# Mutating a nanobody against a bacterial 2Fe-2S ferredoxin

## The target and its site

The target was a bacterial 2Fe-2S ferredoxin, a member of a family of small iron-sulfur electron carriers. Its site was a largely helical surface mixing acidic and basic side chains, and the binder was a 126-residue nanobody.

Target sequence: MSDAPEMAPYARHVFLCTGAYCDPLGKAKRLYHLLGQCLGELGEYDNPERVKRGLTPCLGVCYNGPLLVVYPEGIWYHSVDEALLWRIVEEHLRGGQPVEEYVFHRLCSREVCKEE

Starting nanobody: QVQLQESGGGLVQAGGSLRLSCAASERLSSIFLVGWFRQGPGKEREFAAAIFMHSGSTYYADSVKGRFTISRDNDKNTVYLQMNSLKPDDTAVYYCAAIDLLRGGRRNDPEDYDYWGQGTQVTVSS

Structure prediction before any mutation:
Amino acid sequence: MSDAPEMAPYARHVFLCTGAYCDPLGKAKRLYHLLGQCLGELGEYDNPERVKRGLTPCLGVCYNGPLLVVYPEGIWYHSVDEALLWRIVEEHLRGGQPVEEYVFHRLCSREVCKEE
Amino acid sequence: QVQLQESGGGLVQAGGSLRLSCAASERLSSIFLVGWFRQGPGKEREFAAAIFMHSGSTYYADSVKGRFTISRDNDKNTVYLQMNSLKPDDTAVYYCAAIDLLRGGRRNDPEDYDYWGQGTQVTVSS
């Protein structure tokens, strides 16, 4: 009946920007692979708490990269290097608490943001 | 599965120092997070300090910040809590606790920790 792909539930999606201005030194690809190694220890495809990763073209914010976005919270990090990536994995993705000094934006719901 | 053993507690005068040790039965590389908690007389168990095993990032409760330092020695499978400028209010049973590498959890919530030591008494006399 369906040609649609199947996807098990998962908790978070992490995106790294590879845009030329976000990542002029080309570091995002290495960070993406490192992130995959860290996340591979979090579980199997059937684990609803798993974290998925992706690379993305320019996200519309093109300075102080590499940029990393955590969905669904909508937490945006700047200046991501290997050291910060490990802190994000441990403290935020697995520990539930963002690395606040590198957060520069938080996506909000319509209800939360309606007073802006 | 992971067994934790605290040591280094004892009686010390106010203003003194102690170093607590938490020896793990497995490599620290198999542990996600180690925390120190303490429970004073008639009080709830409270967060004191934590260290993330890979990044080495450390966090402290406000009541101990600047006086306590958490560290680790991977070769000895041991996490330390250096306690300086001790006050009578620091009197408590100190527990080390760990979260397994394959789990996750909040650093300051004792309910998220999987493994606990038996505790070591620290008594600070005035």

Residues are numbered sequentially along each chain, not by an antibody scheme. All structures and outcomes were computed, and none was measured in a laboratory.

At the start, the nanobody's CDR2 loop lay against target residues W86, R87, E90 and E91. F32 of CDR1 rested on target E90 and R94, while CDR3 hydrogen-bonded to target R94 and Q97. Each round mutated the best nanobody so far, the incumbent, and was judged against it.

## Round 1: L101D

L101D, in CDR3, was predicted to be tolerated, ranking level with the incumbent, and was not kept. Aspartate preserved leucine's backbone hydrogen bond to target R94, although nanobody R103 lost its own. A backbone contact can survive a change of side chain, which may explain the indifference.

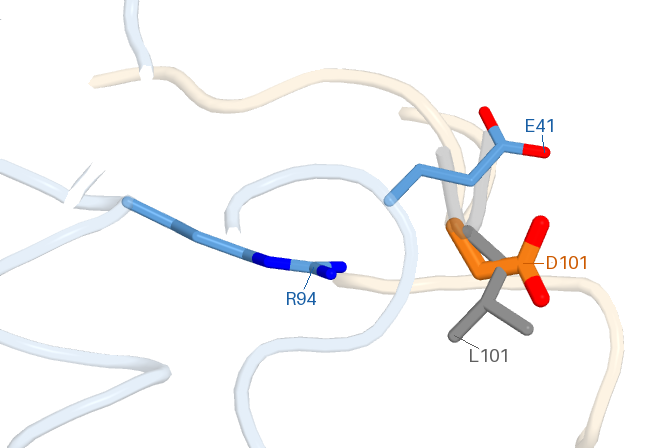
L101D near target E41 and R94, with the old side chain gray, the new one orange and target residues blue. Here and below, any dashes link polar atoms that lie close in one sampled model; only those that persist from model to model count as bonds in the text.

## Round 2: Y59Q

Y59Q, in CDR2, ranked worse. Tyrosine had hydrogen-bonded to target R87 and E91 while packing against E91; the variant could not be placed reliably. Glutamine can also form hydrogen bonds, but it probably lacked the reach and flat surface needed here.

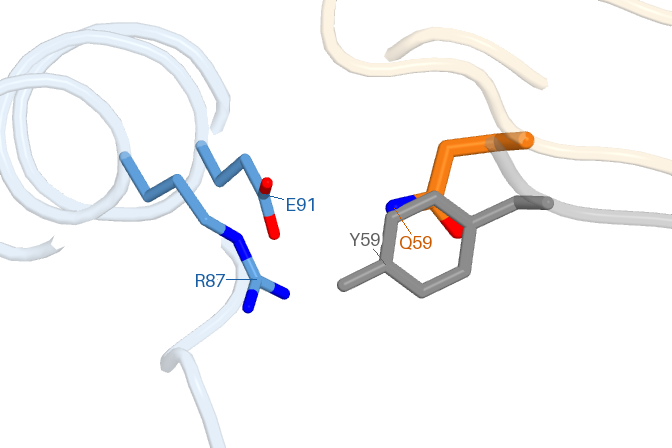
Y59Q beside target R87 and E91.

## Round 3: F52L and Y59H

The CDR2 pair F52L and Y59H came out far behind in the prediction, with no dependable binding geometry. Leucine replaced a ring that lay on target E90 and E91, and histidine shortened the side chain bridging R87 and E91. Either could have been responsible.

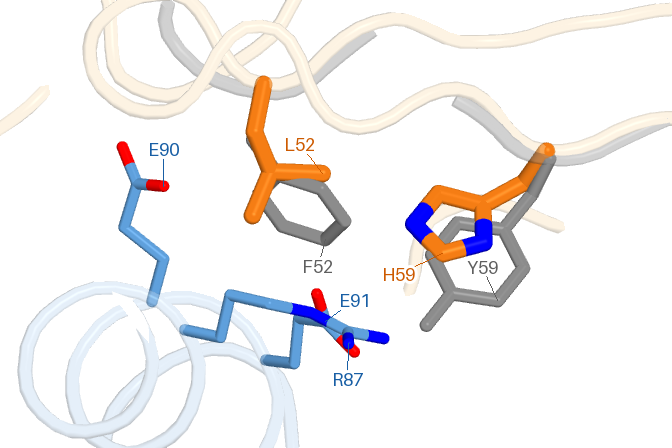
F52L and Y59H overlaid on the earlier pose, with target R87, E90 and E91.

## Round 4: H54N

For H54N, in CDR2, the predicted effect was negative. Histidine had packed against and hydrogen-bonded to target W86, with its backbone bonded to E90. The variant's placement was uncertain, perhaps because asparagine offered too little surface to the tryptophan.

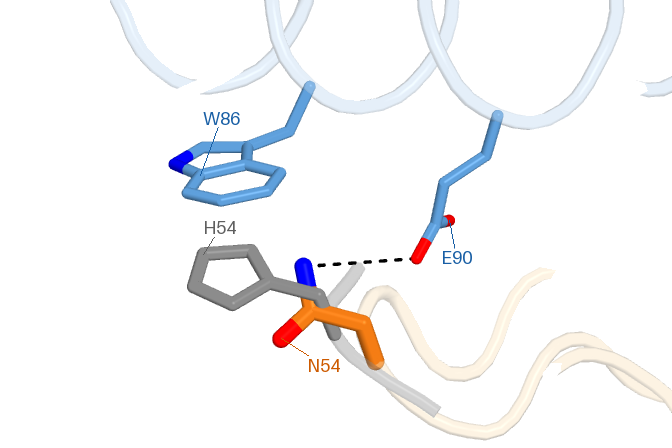
H54N beside target W86 and E90.

## Round 5: F52R

F52R, in CDR2, was predicted to be severely damaging, and the model settled on no convincing pose. Arginine might seem a natural partner for target E90 and E91, but phenylalanine had packed against them. A flexible, charged chain apparently could not replace that ring.

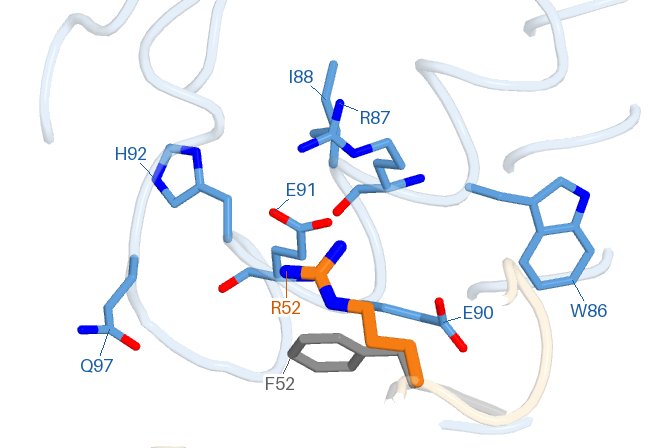
F52R overlaid on the earlier pose, among target residues including E90 and E91.

## Round 6: Y59W

Y59W, in CDR2, ranked worse. Tryptophan still lay against target E91, but the hydrogen bonds to R87 and E91 disappeared. Together with the glutamine result, this suggested that the position needed both a ring and a well-placed hydroxyl.

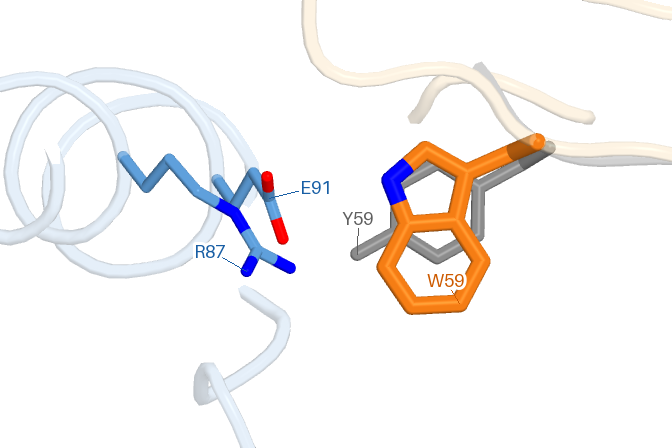
Y59W beside target R87 and E91.

## Round 7: F52Y

F52Y, in CDR2, came out ahead in the prediction and became the incumbent. Tyrosine kept the packing on target E90 and E91, and the contact changes appeared in CDR3. Nanobody R106 packed against target Q97, which also gained hydrogen bonds from N108 and the R107 backbone, while L101 and R103 lost their backbone bonds to target R94. The added hydroxyl may have favored this rearrangement indirectly.

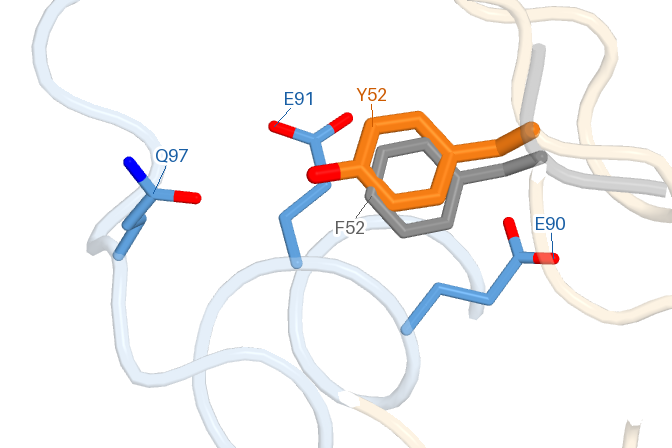
F52Y with target E90, E91 and Q97.

## Round 8: Y52H and S55R

Together, Y52H and S55R in CDR2 ranked far worse, leaving no trustworthy pose. Histidine shrank the ring on target E90 and E91, and arginine displaced a serine bonded to E90 through both side chain and backbone. Lost packing and crowding were both plausible causes.

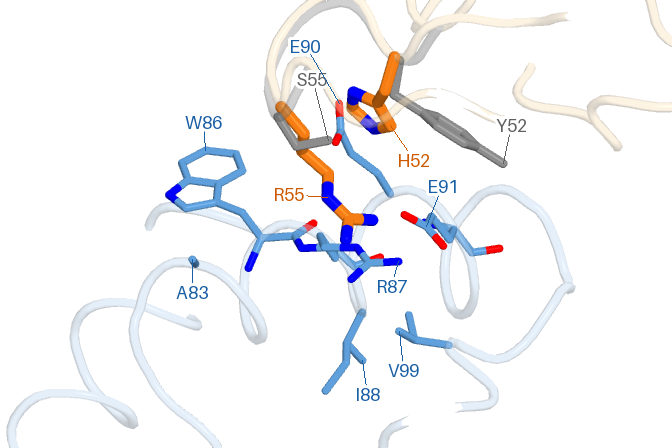
Y52H and S55R overlaid on the earlier pose, near target W86, R87, E90 and E91.

## Round 9: N108H

N108H, in CDR3, came out behind in the prediction. Histidine hydrogen-bonded to target Q97 as asparagine had, but nanobody R106 no longer packed there. The bulkier ring may have disturbed the surrounding loop.

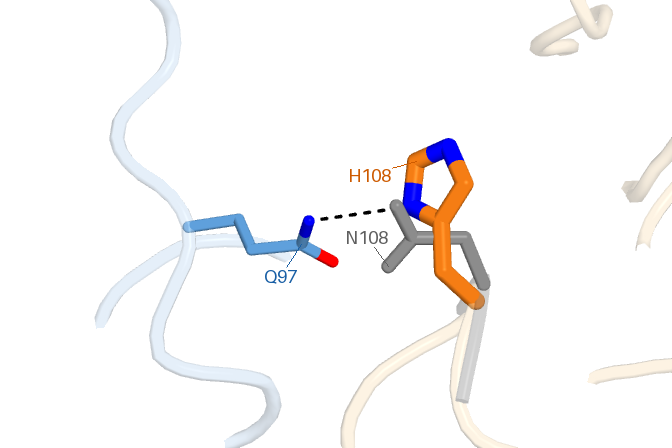
N108H beside target Q97.

## Round 10: H54R

H54R, in CDR2, was predicted to be advantageous and was carried forward alongside F52Y. Arginine retained the packing on target W86 and the backbone bond to E90, adding packing on E90 and a salt bridge to E41. In CDR3, L101 and L102 reached target L42, and the L102 backbone bonded to R94. Arginine plausibly suited this spot because its long chain could lie against tryptophan while its charge met a glutamate.

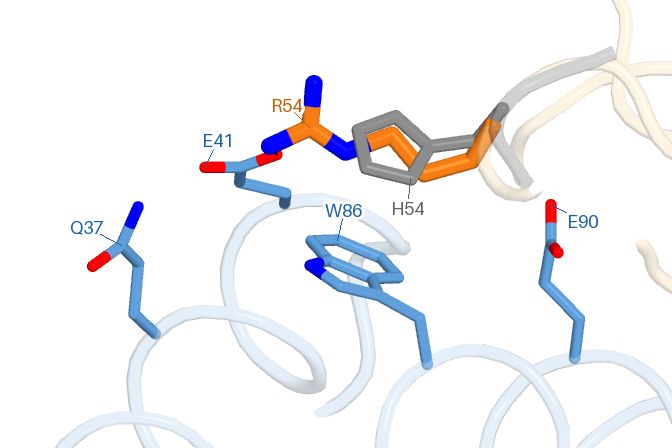
H54R with target Q37, E41, W86 and E90.

## Round 11: Y52F and R54W

The predicted effect of Y52F with R54W, both in CDR2, was strongly negative, and the variant could not be positioned with confidence. The first reversed an earlier gain at target E90 and E91; the second removed the charge paired with E41. Their shares could not be separated.

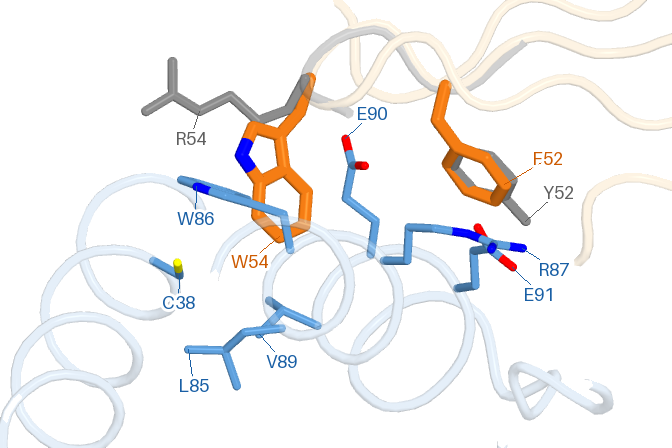
Y52F and R54W overlaid on the earlier pose, near target W86, E90 and E91.

## Round 12: S55T

S55T, in CDR2, made no appreciable difference to the ranking and was not adopted. Serine's hydrogen bonds to target E90 gave way to packing on W86 and R87, as suits threonine's extra methyl group. Nanobody R54 moved its salt bridge from E41 to E90 and lost its backbone bond to E90, while Y52 stopped packing on that glutamate. Gains and losses seemed to cancel.

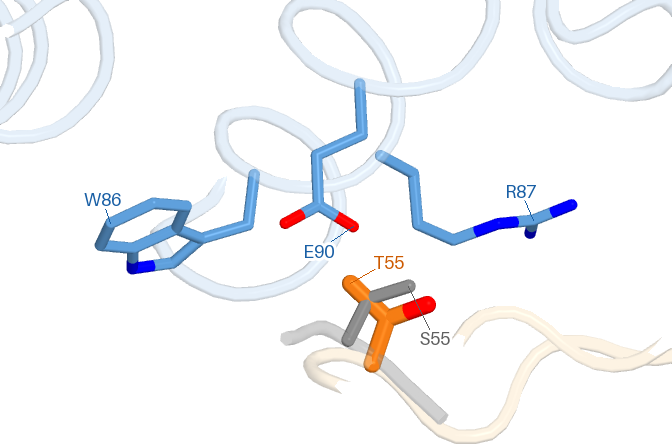
S55T with target W86, R87 and E90.

## Round 13: N108S

N108S, in CDR3, ranked far worse. Where asparagine had hydrogen-bonded to target Q97, serine only grazed it and was probably too short. With histidine also behind, asparagine appeared to offer the best balance of reach and bulk.

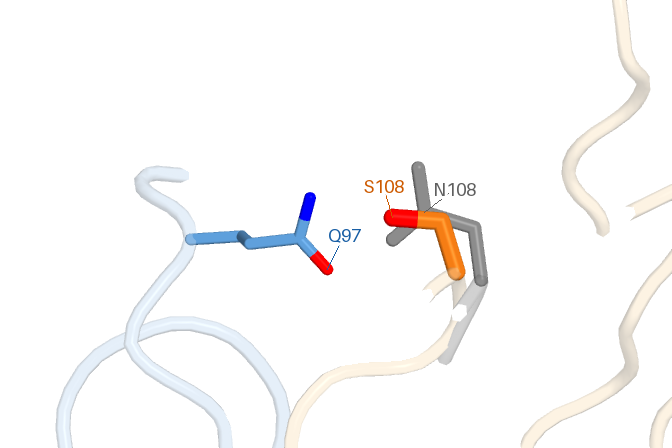
N108S beside target Q97.

## Round 14: M53L and R54Y

M53L with R54Y, in CDR2, was predicted to be highly damaging. Position 53 only brushed target E90 before and after. Tyrosine kept the W86 packing and the backbone bond to E90 but lost the E41 salt bridge and E90 packing. CDR3 also lost its contacts with target L42 and the L102 bond to R94. These changes pointed toward position 54, although neither mutation was tested alone.

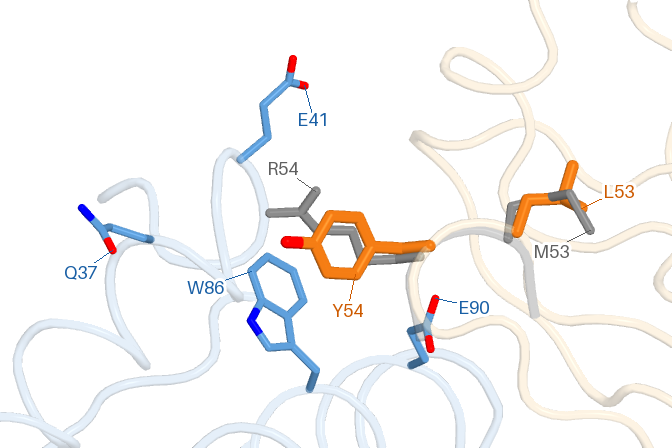
M53L and R54Y with target Q37, E41, W86 and E90.

## Round 15: G104A and R107Y

G104A and R107Y, in CDR3, fell far behind in the prediction and yielded no credible pose. Glycine had made only a glancing contact with target R94, whereas arginine had packed against Q97 and bonded to it through the backbone. Alanine may have restricted the loop, or tyrosine may have fitted poorly at Q97.

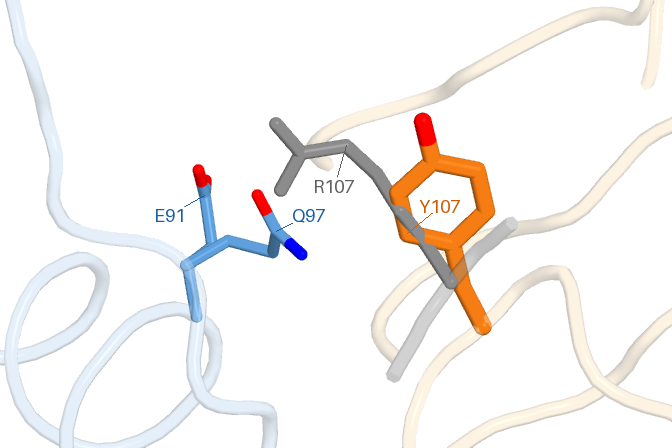
R107Y with target E91 and Q97.

## Round 16: L33V

L33V, in CDR1, ranked far worse. Neither residue touched the target consistently, so the contacts did not explain the result. Leucine may have supported the binding loops from within the nanobody.

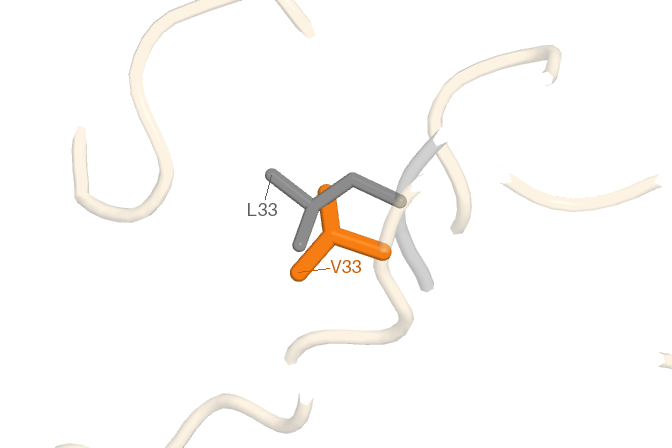
L33V, with no target residue close enough to be drawn.

## Round 17: I31T and S55T

I31T in CDR1, combined with S55T in CDR2, ranked better, and both entered the incumbent. Position 31 had no persistent target contact before or after. T55 again traded hydrogen bonds to target E90 for packing on W86 and R87, and R54 again switched its salt bridge from E41 to E90. Nanobody L101 gained packing on E90 and R107 a salt bridge to E91, while F32 withdrew from E90 and R94.

Because S55T alone had been neutral on the same incumbent, I31T evidently contributed, either independently or in partnership, perhaps by repositioning CDR1.

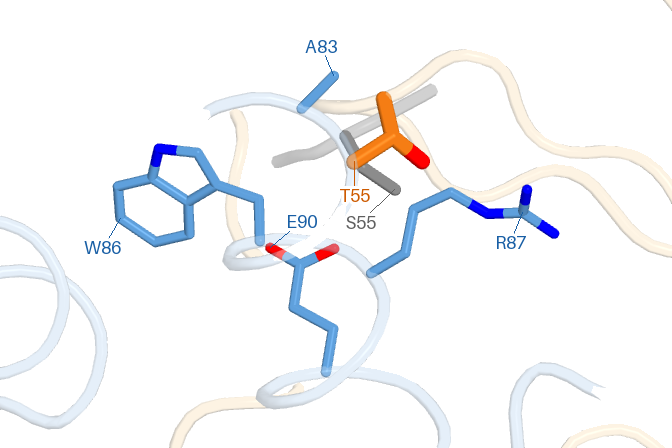
S55T with target A83, W86, R87 and E90.

## Round 18: R54S

R54S, in CDR2, was predicted to be very damaging, and the variant had no well-defined pose. Arginine had packed on target W86 and E90 and formed a salt bridge with E90. Serine presumably lacked the length and charge for these roles.

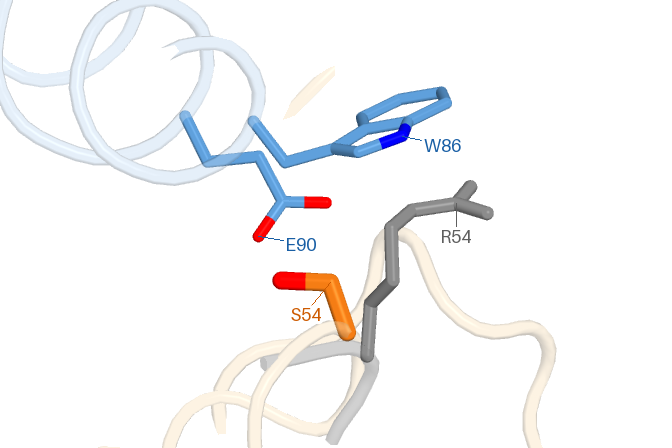
R54S overlaid on the earlier pose, with target W86 and E90.

## The final design

The best design overall came from round 17 and carried I31T, F52Y, H54R and S55T. It ranked far better than the starting nanobody, although its predicted interface was only moderately confident.

Final nanobody: QVQLQESGGGLVQAGGSLRLSCAASERLSSTFLVGWFRQGPGKEREFAAAIYMRTGSTYYADSVKGRFTISRDNDKNTVYLQMNSLKPDDTAVYYCAAIDLLRGGRRNDPEDYDYWGQGTQVTVSS

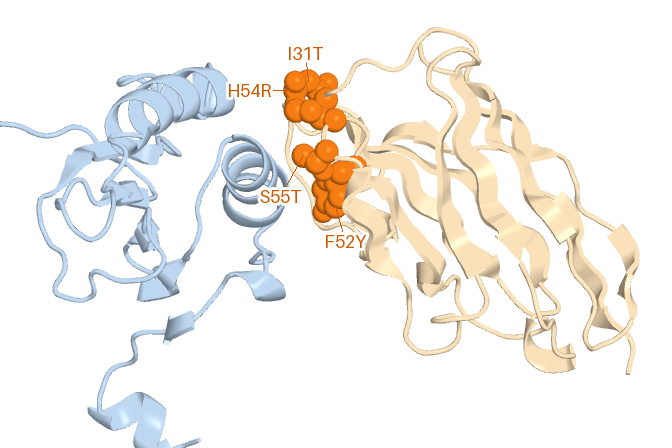
The final complex, with the target pale blue, the nanobody pale orange and side chains differing from the start as orange spheres.

## What this target wants from a binder

The predictions favored a CDR2 fitted closely to target W86, R87, E90 and E91. Position 52 preferred a six-membered aromatic ring on the glutamates, with tyrosine ahead of phenylalanine. Position 54 preferred arginine, long enough to pack on W86 and charged to pair with a nearby glutamate. Serine or threonine served at 55, while S57 and Y59 hydrogen-bonded to R87 and E91, with tyrosine the best residue tried at 59.

In CDR3, the favored design held target R94 through the backbones of L102 and G105. It surrounded target Q97 with R106, R107 and N108, and R107 also paired with E91. Asparagine was the preferred hydrogen-bonding residue at 108.

The predictions argued against arginine at 52, short polar residues at 54, glutamine or tryptophan at 59, and serine or histidine at 108. Positive charge was therefore favored only in particular places on this glutamate-bearing surface. Residues without steady target contacts also mattered: the favored design retained leucine at 33 and combined threonine at 31 with threonine at 55.